# Reshaping a minibinder's interface with a COG4315 lipoprotein

The starting design is a 72-residue minibinder that rests its second and third helices against a COG4315 family predicted lipoprotein from Cytophagales.

Starting design: SINLSKKEVKETRNLFKKLGAKSAKEAIEKLYKLISKVLNKLVDDEEGWLKAMDLYAEIVLRIKIFDAMENQ

Target: MGKTLYGFKNDKFNKNNYTNQNAAHDAVWPIYETDQIVVPSTLDKNNFGSITLFGKKQLTYKGWPLYYFDQDGNTRGANKGISFPRAGVWPVVNKDIAAAPQ

Structure prediction before any mutation:
């Protein structure tokens, strides 16, 4: 489909613990920014939310704040972030992911 | 507005020379490959790979600002 979306291992349900108003963090894992929640009809819209941080709205899925990875570029299906810095730190968010911890 | 200091511009140009990179994209890709090798050596050293990740992020930001300044 489109670009791969990631969660951050240390995030909590609807809580971004990564960006920390740090432009360097955004340069490598930009937030998935959205003006409003638009859900494809094939997905349960109750799984989507948004959080506001530093004047921007970030989409969440099952409580996971969503990010891109800079080195994936605009390449569909690229998933270089699954191993950077190491496996498990930035899991891919798919429709069947377990909800983010409280 | 985001700007690099004169020192940071000089450091970034020197980095491009050391990497043999002709563009910001090429520089960042080469850094990604280099830092990935470092990270593989730091698997059991969490303090080490956290520092390496933060350093990589800071350098990527500098290169992107440098590129934006030069490609206005």
């Amino acid at each position: 489909m489109g670009k791969t979306l990631y969660g951050f291992k240390n995030d909590k349900f609807n809580k971004n613990n990564y960006t920390n108003q740090n432009a360097a963090h955004d340069a490598v894992w930009p937030i998935y920014e959205t003006d409003q929640i638009v859900v494809p009809s094939t997905l349960d819209k109750n799984n989507f939310g948004s959080i506001t941080l530093f004047g921007k709205k970030q989409l969440t899925y099952k409580g996971w704040p969503l990010y891109y990875f800079d080195q994936d570029g605009n390449t569909r299906g690229a998933n270089k972030g699954i191993s950077f810095p190491r496996a498990g730190v930035w899991p891919v968010v798919n429709k069947d992911i377990a909800a983010a911890p409280q | 507005s985001i700007n690099l200091s004169k020192k940071e511009v000089k450091e970034t140009r020197n980095l491009f020379k050391k990497l043999g990179a002709k563009s910001a994209k090429e520089a960042i890709e080469k850094l990604y490959k280099l830092i990935s090798k470092v990270l593989n050596k730091l698997v059991d050293d969490e303090e080490g790979w956290l520092k390496a990740m933060d350093l990589y992020a800071e350098i990527v930001l500098r290169i992107k600002i440098f590129d934006a300044m030069e490609n206005q």

Helix 2 covers the target's Phe84, and the following loop reaches target Arg86. Helix 3 runs from the target's Pro85 to its Ala23, Ala24 and Val28. All structures and binding effects here are computed, not measured. Each mutant is built on and compared with the template, the best design so far.

## Around the target's Phe84 to Arg86 loop

Grafting Ile35 to Thr and Val43 to Glu onto the starting design improves its predicted grip. The smaller Thr35 still lies against target Phe84, while Glu43 loses a backbone hydrogen bond to target Arg86. The binder's Leu39 takes up such a bond, and its Asp54 gains one to target His25. Both substitutions enter the template, their separate contributions unknown.

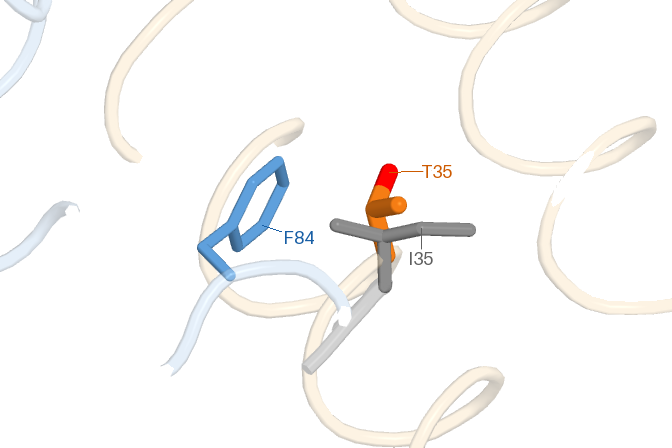
Ile35 to Thr beside target Phe84, with the old side chain gray, the new one orange and the target blue. The close-ups each come from a single predicted structure, whose polar contacts are dashed; the discussion ignores those that don't recur across predictions.

Tyr56 to Trp with Ala57 to Met is expected to weaken binding greatly. In the template, Tyr56 contacts target Val28 and Phe84, and Ala57 sits against target Ala24 and His25. The mutant cannot be placed reliably, so crowding by two larger side chains is only a guess.

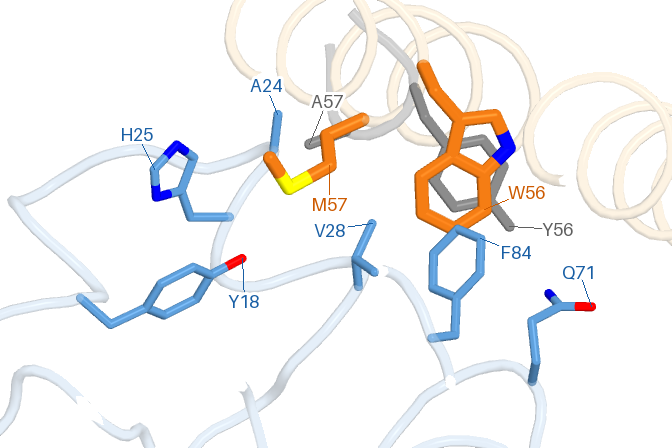
Tyr56 to Trp and Ala57 to Met, with target Ala24, His25, Val28 and Phe84.

Trp49 to Lys with Met53 to Tyr seems to diminish modelled affinity. Trp49 spans the target's Pro85, Arg86 and Val89, whereas lysine only grazes the similarly charged arginine. Tyr53 adds hydrogen bonds to target Tyr18, Trp29 and Trp90, but these apparently cannot offset the missing indole and the bonds lost from binder Leu39 and Asp54.

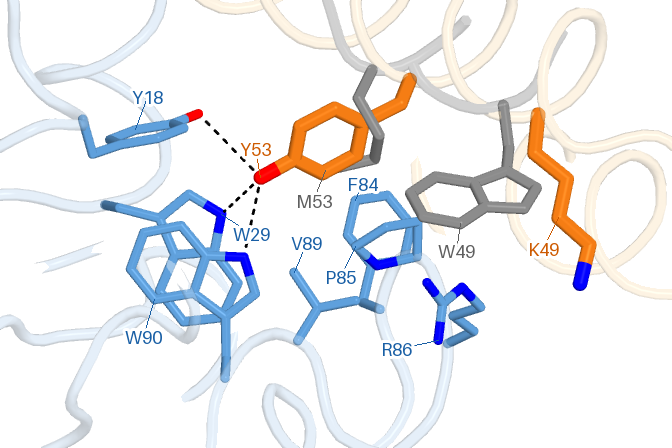
Trp49 to Lys and Met53 to Tyr, with target Tyr18, Trp29, Pro85, Arg86 and Trp90.

With Glu43 to Asp and Trp49 to Arg in place, the binder is predicted to bind worse. The shorter Asp43 makes no lasting contact. Arg49 bonds to the backbone of target Pro85 but leaves target Val89, and the bonds from binder Leu39 and Asp54 disappear again. Position 49 may prefer an aromatic face to a positive charge.

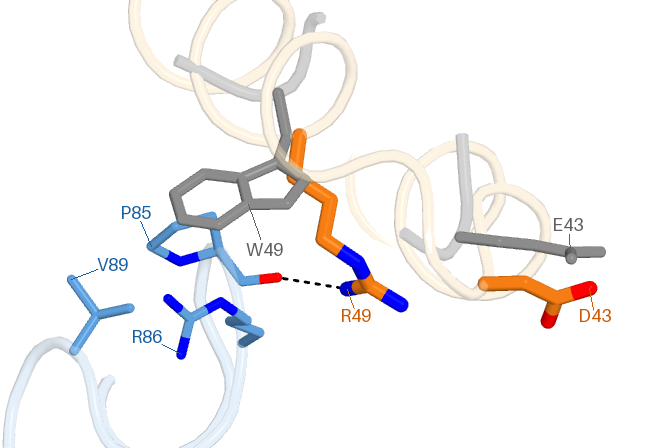
Glu43 to Asp and Trp49 to Arg, with target Pro85, Arg86 and Val89.

## Helix 2 and the connecting loop

Introducing Ile28 to Tyr and Glu29 to Asp loosens the template's computed grip. Both original residues only brush target Gln71. Asp29 now hydrogen-bonds to it, but binder Lys64 loses its bond to the backbone of target Ala27, possibly a poor trade.

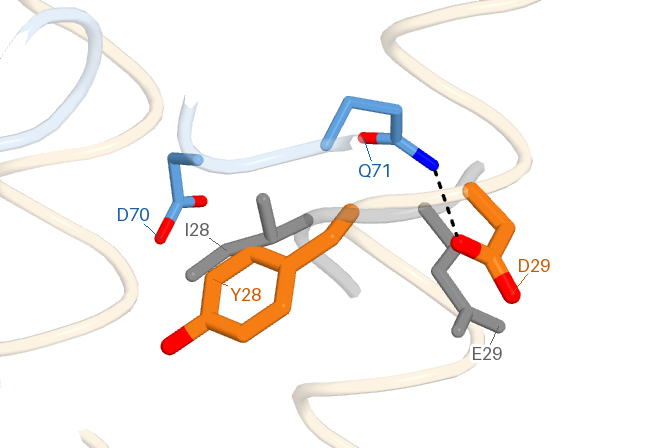
Ile28 to Tyr and Glu29 to Asp, with target Asp70 and Gln71.

Tyr32 to Met with Leu39 to Ala is expected to improve binding. Flexible Met32 keeps the ring's partners, target Phe69, Gln71 and Phe84. Ala39 gives up target Phe84 but nestles against Pro85 and Arg86, retaining its backbone bond. Binder Ile28, Glu46 and Trp49 gain contacts with target Gln71, Asn10 and Lys9, respectively, suggesting that less bulk lets the helices settle better. Both substitutions are carried forward.

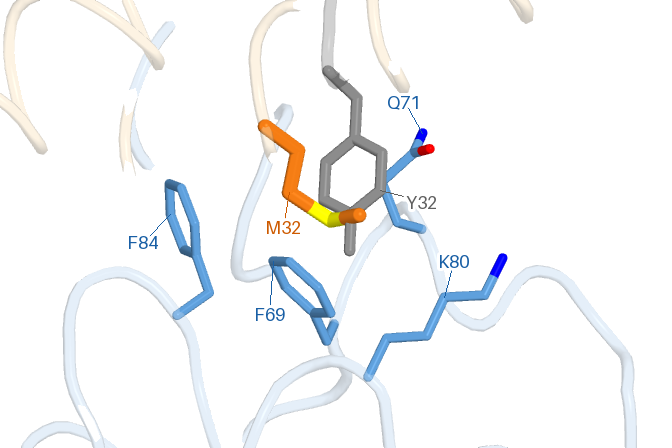
Tyr32 to Met, with target Phe69, Gln71, Lys80 and Phe84.

Lys41 to Ala with Ile59 to Leu seems to leave predicted affinity intact. Neither position engages the target consistently, before or after, which probably explains the tolerance, although binder Ala39 loses its backbone bond. The template stays.

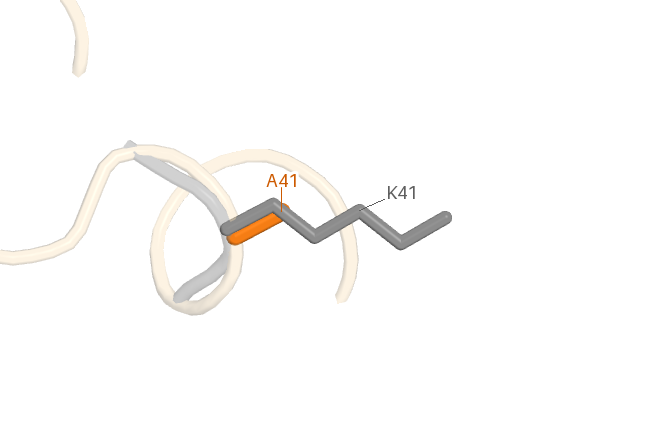
Lys41 to Ala, with no target residue near enough to draw.

Carrying Ala39 to Tyr and Glu58 to Thr, the binder is modelled as binding worse. Tyrosine only skims target Pro85 and Arg86, where alanine fits closely, and binder Trp49 loses its contact with that arginine. Position 58 stays peripheral, so an oversized ring at 39 is the likelier cause.

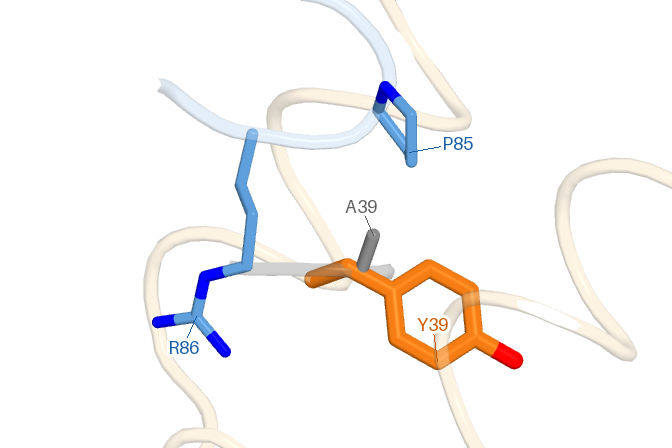
Ala39 to Tyr, with target Pro85 and Arg86.

Grafting Glu43 to Val and Ile59 to Leu onto the template leaves its predicted grip about the same. Valine leans on target Arg86, replacing backbone bonds from binder positions 39 and 43, while Leu59 stays off the interface. Glutamate thus appears dispensable here, but the template keeps it.

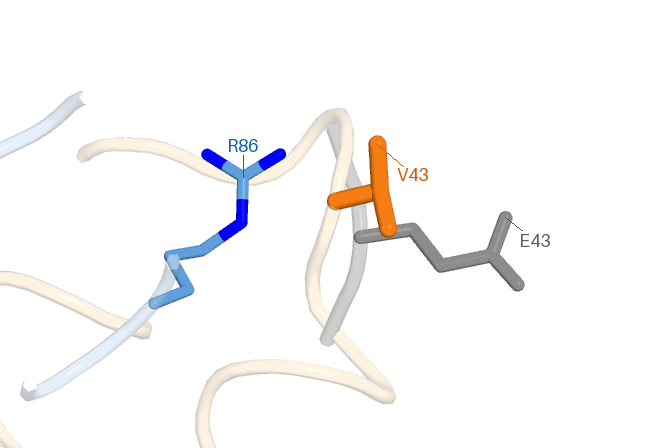
Glu43 to Val beside target Arg86.

## Along helix 3

Ala39 to Gly with Met53 to Glu is expected to weaken binding. Glycine preserves the backbone bond to target Arg86 but loses alanine's packing. Met53 lies among target Phe8, Tyr18, Pro85 and Trp90; glutamate abandons the first two and hydrogen-bonds to target Trp29 and Trp90. Those bonds may not repay the cost of burying a charge.

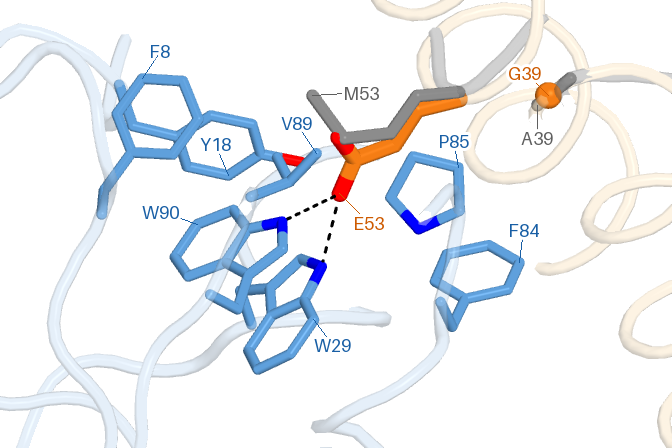
Ala39 to Gly and Met53 to Glu, with target Phe8, Tyr18, Trp29, Pro85 and Trp90.

Glu46 to Ser with Leu61 to Ile appears to lower computed affinity. Short, neutral serine forfeits a salt bridge to target Lys9 and a hydrogen bond to target Asn10, and binder Trp49 also loses contacts. Ile61 still covers target Ala23 and Ala24, which points toward position 46 as the cause.

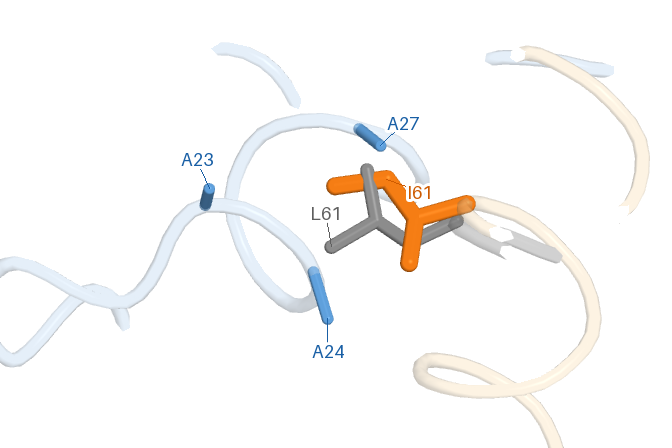
Leu61 to Ile, with target Ala23, Ala24 and Ala27.

With Ala57 to Met and Glu58 to Trp in place, predicted binding is far worse. Ala57 touches just target Ala24, whereas methionine also reaches Tyr18, His25 and Val28. Trp58 rests on target Asn22 and Ala24, previously only brushed. Despite these additions, binder Met53 loses target Tyr18. Both mutants containing Met57 fare very poorly, suggesting limited room, though neither isolates it.

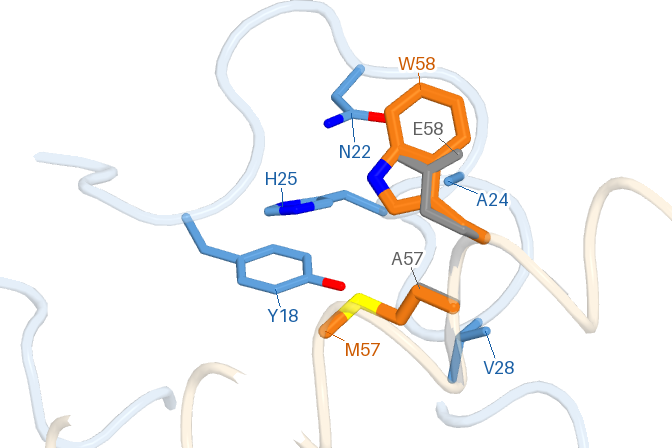
Ala57 to Met and Glu58 to Trp, with target Tyr18, Asn22, Ala24, His25 and Val28.

## Across both helices

Adding Ser36 to Gln and Leu61 to Tyr leaves the modelled grip essentially unchanged. Where serine hardly reaches, Gln36 hydrogen-bonds to target Ser83 and contacts Phe84. Tyr61 keeps leucine's partners, target Ala23 and Ala24. The new bonds may merely replace bonds to water, and neither substitution is kept.

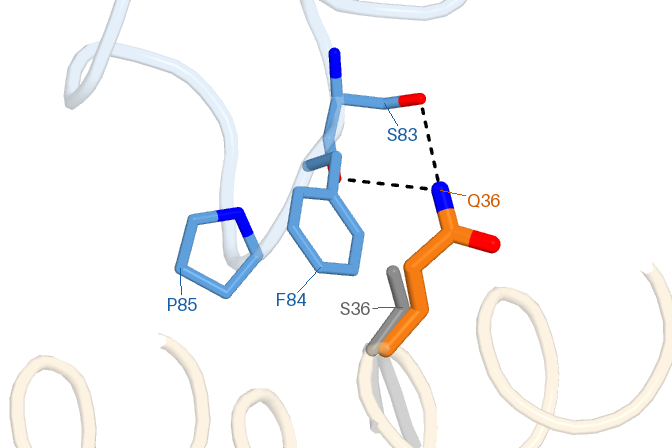
Ser36 to Gln, with target Ser83, Phe84 and Pro85.

Asn40 to Gln with Val60 to Phe is expected to weaken binding. Binder positions 39 and 40 lose their backbone bonds to target Arg86. Phe60 extends beyond target Val28 to Ala27 and Asp70, while binder Met53 parts from target Phe8 and Tyr18. The ring may be propping helix 3 away.

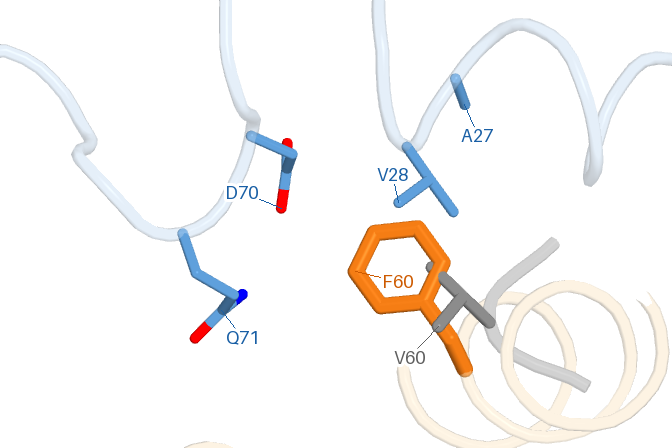
Val60 to Phe, with target Ala27, Val28, Asp70 and Gln71.

Tyr56 to Gln with Leu61 to Phe seems to diminish predicted affinity. Glutamine keeps target Phe84 but no longer bridges to Val28. Phe61 retains both target alanines, as the tolerated Tyr61 does, so the missing ring at 56 is the more plausible explanation.

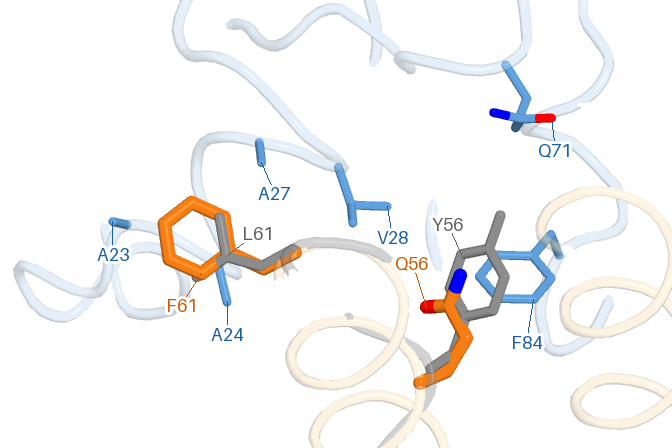
Tyr56 to Gln and Leu61 to Phe, with target Ala23, Ala24, Val28 and Phe84.

With Met32 to Lys and Asn40 to Gly, the binder is predicted to bind far worse. Lysine still meets target Phe69, Gln71 and Phe84, but brings charge to a largely nonpolar patch. Gly40 loses the backbone bond to target Arg86 and may destabilize helix 2. Either could contribute, and binder Trp49 and Leu61 also shed contacts.

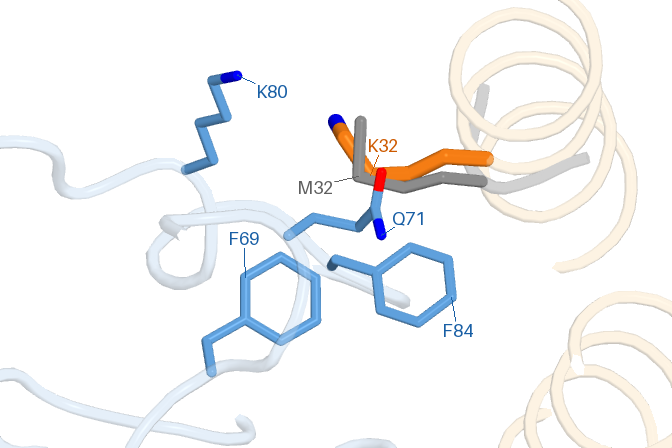
Met32 to Lys, with target Phe69, Gln71, Lys80 and Phe84.

## The whole interface

The best design combines Tyr32 to Met, Ile35 to Thr, Leu39 to Ala and Val43 to Glu. It is predicted to bind far better than the start, with a confidently modelled interface.

Final design: SINLSKKEVKETRNLFKKLGAKSAKEAIEKLMKLTSKVANKLEDDEEGWLKAMDLYAEIVLRIKIFDAMENQ

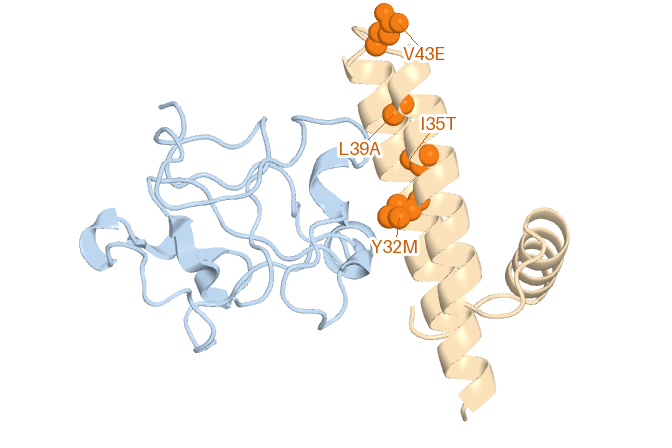
The final complex, with the target pale blue, the binder pale orange and side chains that differ from the start as orange spheres.

Because substitutions come in pairs, preferences at single positions remain inferences. On helix 2, the predictions favor uncharged Met32 against target Phe69 and Phe84, compact Thr35, and alanine at 39, with binder positions 39, 40 and 43 offering backbone bonds to target Arg86.

On helix 3, they favor acidic Glu46 beside target Lys9, aromatic Trp49 and Tyr56, and nonpolar Met53 among the target's rings. Small Ala57 and Val60 suit target Ala24 and Val28, while binder Asp54 and Lys64 pair with target His25 and Asp70. Positions 41, 43, 59 and perhaps 61 appear more forgiving.

The predictions disfavor charge at 32, 49 or 53, bulk at 39, 57 or 60, and glycine at 39 or 40. Here, preserving close packing generally fares better than trading it for extra hydrogen bonds.